# Refining a minibinder against a TetR-type protein

The target is an HTH TetR-type domain-containing protein from Chloroflexota: MPSTTFFNLPEAKRTTIEAAAIHEFAAHGFDGAGVNAIVAGAGIAKGSFYQYFADKADLFQYVLTLVQRKKLSLVSSLPPTANSRDIFAYLRWLFQMELLFELREPELARIEHHAYLQEPDNPRVMGGPEYFNDLLTQGLLHEDLAPYVDTLLAADVLGGVFHALGRYLVPRLEDRAVAIIEGSVPLTEEPLAQSLLDNLMEILEAGLARDPAIRKEFFPK

The starting binder has 85 residues: SAEEERREQLELLRGVLERLDRESDGSPDSRRMIALFMVHLLKMILLIIPPEAADDLAEEFYDLLREYGFDTDNPRRMIERFMAR

Co-folded model of the target and the binder:
């Protein structure tokens, strides 16, 4: 955690240091990021860095806190399917919120993506395999899942999809992404984004849902 | 302070649960989904609050779920596993 000295800095200086750290970690990941590059980008002495943070890892944990705080601020829009009977409506809401995060905070999203790839079970990163395994085992009780579903494997797949949404969906939006970022069109009302999310959910439901008749059509004996 | 942030987050959790419960059809499936969403929301909050507030907030969360008639065994297991990491 950052020192009291860091939190007592003027806000403009804290923001400058945060931005330099975010930029460096987004470009290079944890292992590739350099303290020298961060202090140069922030316009501070290296000695000042160590007054604020014990080391690069301490700063990285703080930056992951900034990621989660931003994600929490986006959750102020409750899931429209709170009355839904199935987990797939909840998964769709999760993917929609992640897509919004990817659009509005691309550097923070890239940092989380790097952290996920390096350590998928990182306790400071939401949407890892353990999170989706809990969701599948608690939300898709026995009757909702097809009997052949390996929940640990499905959780890995869902985690991978969750952390790859920006890479695969954001480019598909083209100029529509700009309208969503600027706030002129809510993500929930942008037809292409909603169609992409619907198609993603159709793929996931076909693979995970309990429907033996559909399953036999795709995988005949 | 940690206590002030804990109280603010508990108020957020209460407001969300109250709204979801009011909008629910009361079915076991809807209540299961509400509980899972509330656990997700607490996990996000636990990543950002002061560590010294985490245990008290988690216990208040279970009390909040019980106040609305939810079983807390699964939520507690999920949160305790999350906090141990």

The binder's second helix lies across a largely helical patch of the target. That patch includes the nonpolar Leu72 and Val75 and the aromatic Tyr90, Trp93 and Tyr131, with charged residues such as Arg69, Asp134 and Asp144 around them. The binder's first and fourth helices add contacts on either side.

Every structure and effect described here comes from a prediction model, and no binding was measured. Each design is compared with the parent sequence, meaning the best one so far.

## Design 1: N74S

Asn74, on the binder's fourth helix, rests against the target's Gln138. Compared with the parent sequence, N74S is predicted to preserve affinity. The smaller serine hydrogen bonds to Gln138, apparently an even trade, and the parent stays as it is.

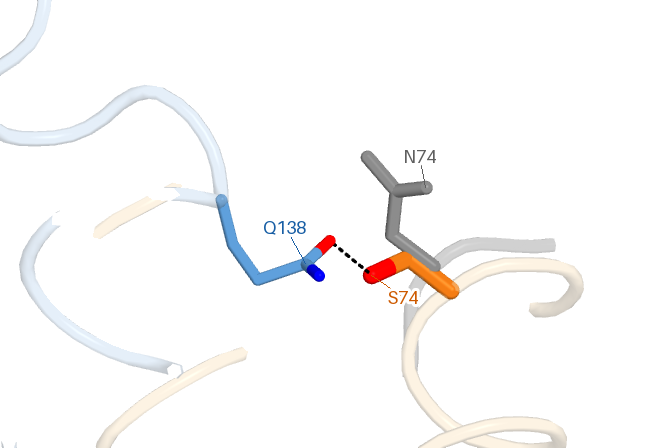
N74S beside the target's Gln138, with the old side chain in gray, the new one in orange and target residues in blue. Only one of the repeated predictions is pictured each time, with dashes for its possible hydrogen bonds; only those that persist from model to model count as bonds in the text.

## Design 2: M33E

The binder's Met33, on the second helix, packs against the target's Asp86 and Tyr90. With M33E, the binder is modelled as binding far less readily, and the change is dropped.

The model finds no convincing way to dock this design, so there are no new contacts to inspect. Glutamate probably sacrifices greasy packing on the tyrosine ring while bringing a negative charge close to Asp86.

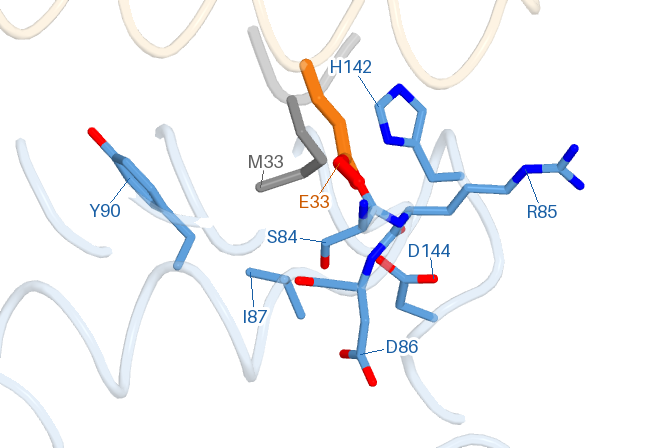
M33E with the target's Arg85, Asp86, Ile87 and Tyr90.

## Design 3: N74T

The binder's Asn74, next to the target's Gln138, now becomes threonine. This variant is expected to be just as able to bind, so the parent stands. Threonine makes no consistent contact with the target, which suggests that this position contributes little.

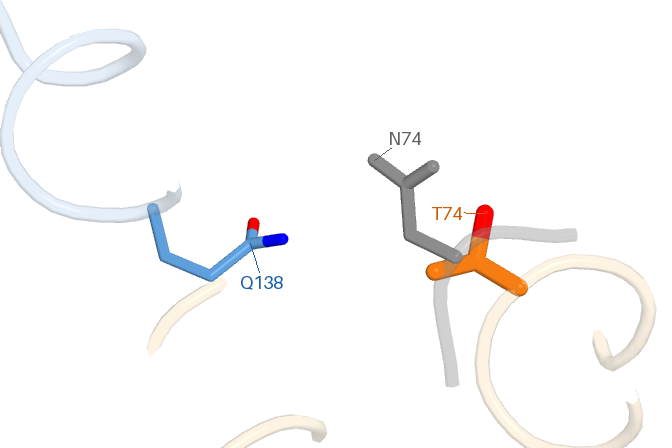
N74T near the target's Gln138.

## Design 4: R32T and H40I

Both changes fall on the binder's second helix. Arg32 touches the target's Leu141 and forms a salt bridge with Asp144. His40 nestles among the target's Tyr90, Leu94 and Tyr131, hydrogen bonding to the last. Adding R32T and H40I should make binding weaker, by the model's estimate, and neither is kept.

Thr32 has no lasting contact, while Ile40 packs against the target's Tyr131 and Leu135 without a hydrogen bond. The binder shifts, and its Glu5 loses a salt bridge to the target's Arg69. These lost polar contacts may explain the result, but either change could be responsible.

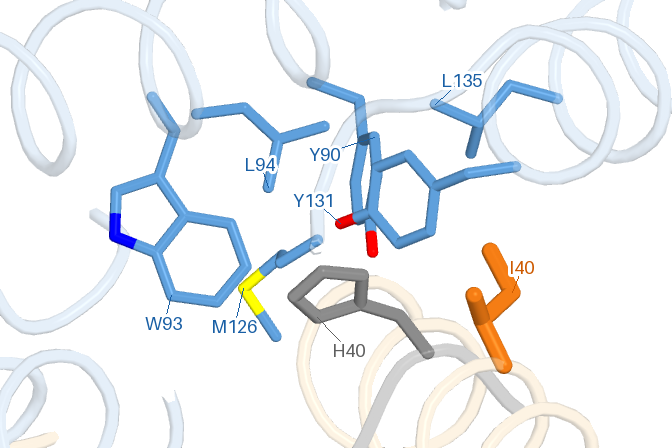
H40I among the target's Tyr90, Leu94, Tyr131 and Leu135.

## Design 5: R32D and H40R

The same binder residues change again: Arg32, paired with the target's Asp144, and His40, bonded to its Tyr131. Together, R32D and H40R are predicted to reduce affinity, and the parent is retained.

Asp32 forms a salt bridge with the target's Arg85, and Arg40 forms one with Asp134 while lying against Tyr131 and Leu135. However, the binder shifts again and loses its link to the target's Arg69. New charge pairs seem not to repay the disturbance, though the two changes cannot be judged separately.

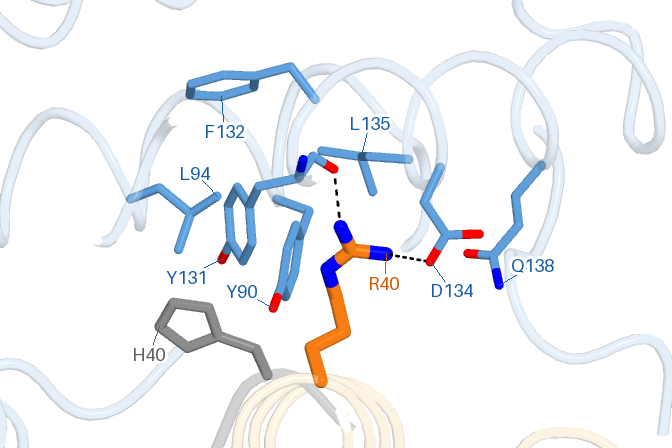
H40R with the target's Tyr131, Asp134 and Leu135.

## Design 6: K43Q

Lys43, on the binder's second helix, lies against the target's Met126 and forms a salt bridge with Asp134. With K43Q, the binder is computed to bind more readily, and this becomes the parent sequence.

The neutral glutamine only grazes the target's Met126 and Tyr131. Nearby, the binder's Leu36 gains contact with the target's Leu135, and its Met44 with the target's Met126. Both contacts also appeared with N74T, so they do not readily explain the gain. Perhaps lysine's charge was costly to bury here.

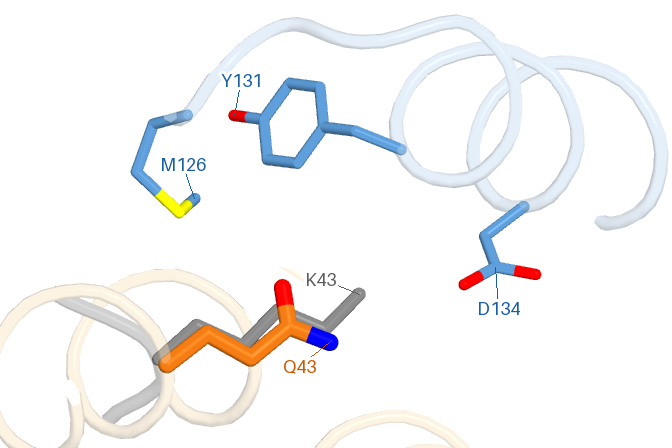
K43Q beside the target's Met126, Tyr131 and Asp134.

## Design 7: H40Q and L47P

In the new parent, the binder's His40 hydrogen bonds to the target's Tyr131 and packs against it and Leu135. The binder's Leu47, near the end of the second helix, touches the target's Gln68, Arg124 and Met126, with a backbone hydrogen bond to Arg124. The double variant is expected to be better able to bind, and both changes carry forward.

Gln40 keeps similar packing and bonds to the backbone of the target's Tyr131. Pro47 keeps the Arg124 bond and settles against the target's loop at Pro123 and Arg124. Proline often disrupts helices, but near a helix end its compact ring may suit this loop. This design alone cannot apportion the credit.

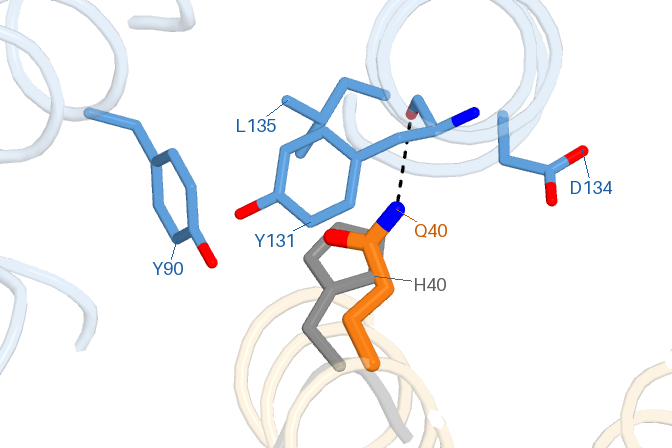
H40Q with the target's Tyr90, Tyr131 and Leu135.

## Design 8: L36N

The binder's Leu36, on the second helix, packs against the target's Asp134 and Leu135. L36N should make predicted binding much weaker, so leucine stays.

Asparagine only brushes the target's Tyr90 and Gln138, and the binder's first helix loses contact with the target's Leu78 and Pro79. A polar amide is probably a poor substitute for leucine against the nonpolar Leu135.

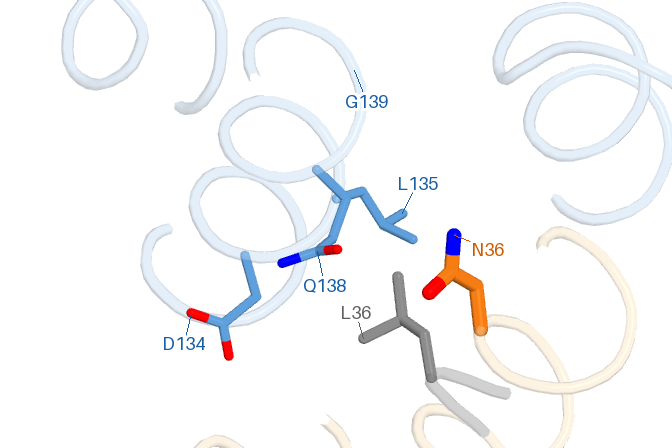
L36N near the target's Asp134, Leu135 and Gln138.

## Design 9: Q40H

The binder's Gln40, which bonds to the backbone of the target's Tyr131 and touches Leu135, returns to histidine. Q40H is predicted to leave affinity about where it was, and the parent keeps glutamine.

Histidine packs against the same residues and hydrogen bonds to the target's Asp134. Since undoing H40Q costs little, L47P probably supplied most of the gain in design 7.

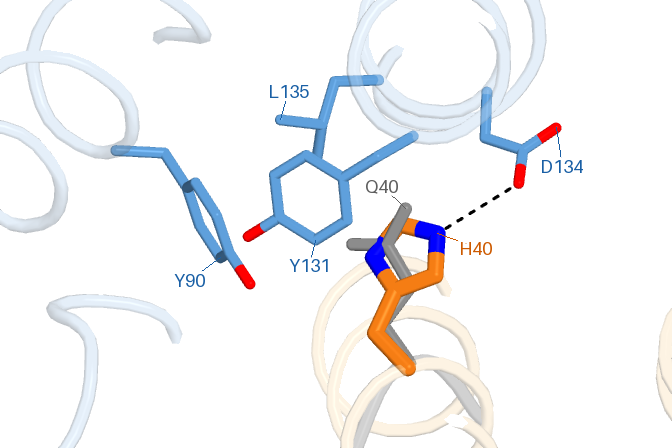
Q40H with the target's Tyr131, Asp134 and Leu135.

## Design 10: L36S

The binder's Leu36, seated on the target's Asp134 and Leu135, now becomes serine. In the model, the binder binds far less readily, and the change is discarded.

Serine hardly reaches the target's Tyr90 or Leu135, and the binder's Gln40 loses its Tyr131 bond and Leu135 contact. As with asparagine, the likely cost is the loss of nonpolar bulk.

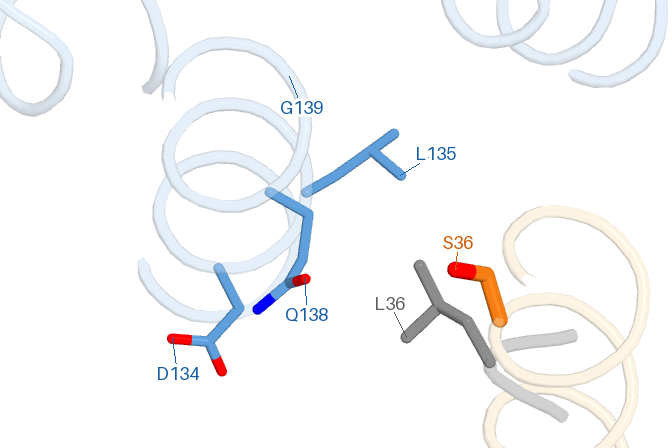
L36S near the target's Asp134, Leu135 and Gln138.

## Design 11: I45V

Ile45, on the binder's second helix, leans on the target's Leu72. The I45V variant is expected to be about as able to bind, leaving the parent unchanged. Valine still reaches Leu72, and the binder's Leu41 now touches it too, so a slightly smaller nonpolar side chain seems sufficient.

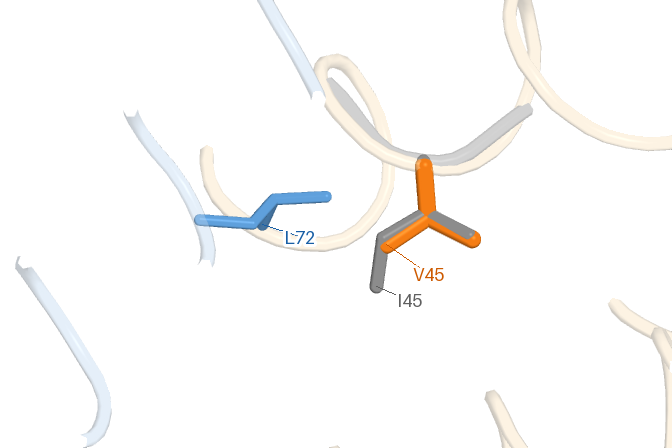
I45V against the target's Leu72.

## Design 12: R32Y and N74A

In this parent, the binder's Arg32 only skims the target's Gln138 and Leu141, while its Asn74 hydrogen bonds to Gln138. Adding R32Y and N74A should weaken the modelled binding, and neither carries forward.

Tyr32 packs against the target's Gln138 and His142 and bonds to the Gln138 backbone, while Ala74 scarcely meets the target. The binder's first helix loses contact with the target's Leu78 and Pro79. The earlier tolerance at position 74 casts suspicion on R32Y, but neither change is tested alone.

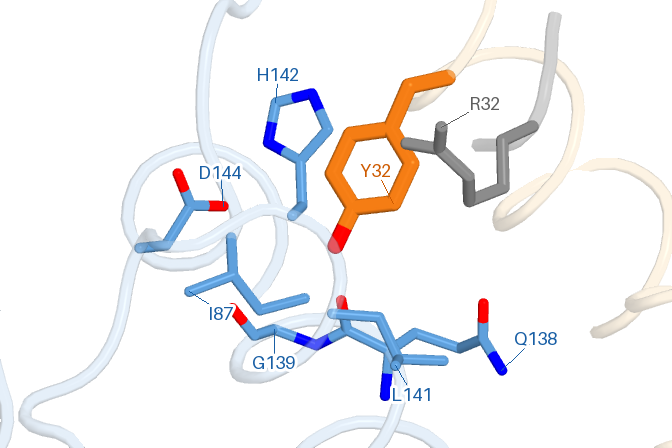
R32Y with the target's Gln138, Leu141 and His142.

## Design 13: F37H

Phe37, on the binder's second helix, packs against the target's Pro79, Tyr90 and Trp93. F37H is predicted to enhance affinity, and it joins the parent sequence.

Histidine keeps contact with both aromatic residues, touches the target's Pro80 and adds a hydrogen bond to Tyr90. The binder's Leu12 and Val16 also reach the target's Ser76. A flat ring that can both pack and hydrogen bond probably suits this partly polar pocket.

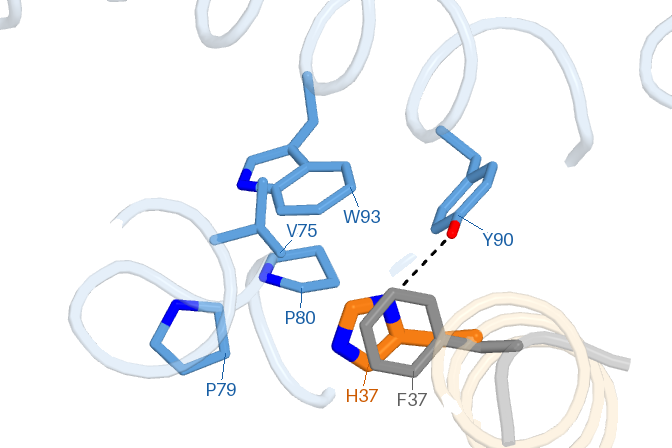
F37H among the target's Pro79, Pro80, Tyr90 and Trp93.

## Design 14: D29E

Asp29, early in the binder's second helix, lies against the target's Arg85. With D29E, the binder is computed to bind much as before, so the parent stands. Glutamate keeps the same charge and partner, and its extra length seems to matter little.

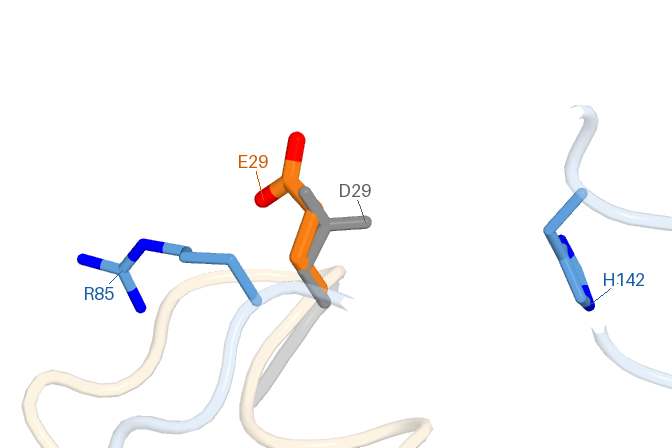
D29E with the target's Arg85 and His142.

## Design 15: F82V

Phe82, on the binder's fourth helix, makes only glancing contact with the target's Pro123. The F82V variant is expected to be equally able to bind and is not adopted. Valine has no stable contact with the target, suggesting that the ring was adding little.

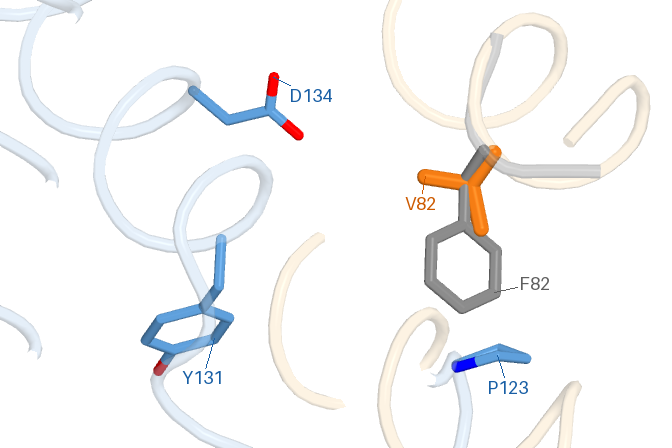
F82V near the target's Pro123, Tyr131 and Asp134.

## Design 16: Q40H

With His37 in place, the binder's Gln40 now rests against the target's Tyr90. Adding Q40H should make little difference to predicted binding, and glutamine remains. Histidine packs against the target's Tyr131 and hydrogen bonds to it, so the two side chains again look interchangeable.

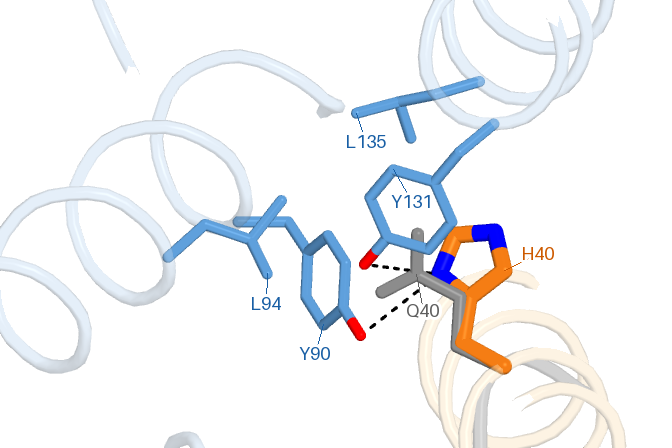
Q40H among the target's Tyr90, Leu94, Tyr131 and Leu135.

## The best design

Design 13 is the best overall, carrying F37H, H40Q, K43Q and L47P. It is predicted to bind far better than the starting binder, and the model is confident in its interface.

Its sequence is: SAEEERREQLELLRGVLERLDRESDGSPDSRRMIALHMVQLLQMILPIIPPEAADDLAEEFYDLLREYGFDTDNPRRMIERFMAR

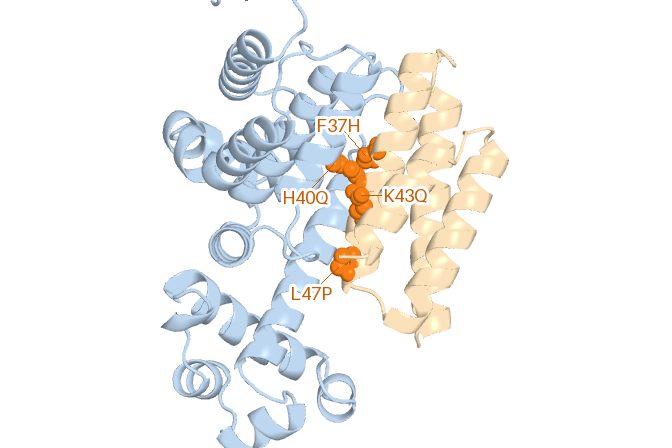
The final complex, with the target in pale blue, the binder in pale orange and side chains that differ from the start as orange spheres.

## What this target wants

The predictions favor an interface carried by the binder's second helix, with sizeable nonpolar side chains at positions 33 and 36. Methionine at 33 covers the target's Tyr90, and leucine at 36 meets its Leu135. The binder's Met44, Ile45 and Ile48 extend the packing over the target's Leu72 and its neighbors, although only position 45 was varied, and valine serves there too.

Between these anchors, the model prefers polar side chains without a full charge: histidine at binder position 37 to bond with the target's Tyr90, glutamine or histidine at 40, and glutamine at 43. Proline appears to suit position 47, facing the target's Pro123 and Arg124. Binder positions 29, 74 and 82 tolerate the single changes tried.

The clearest things to avoid, in these predictions, are a negative charge at binder position 33 and small polar side chains at 36. Keeping the binder's Arg32 near the target's Asp144 also looks prudent, as does avoiding isoleucine or arginine at 40, though that evidence comes only from paired changes.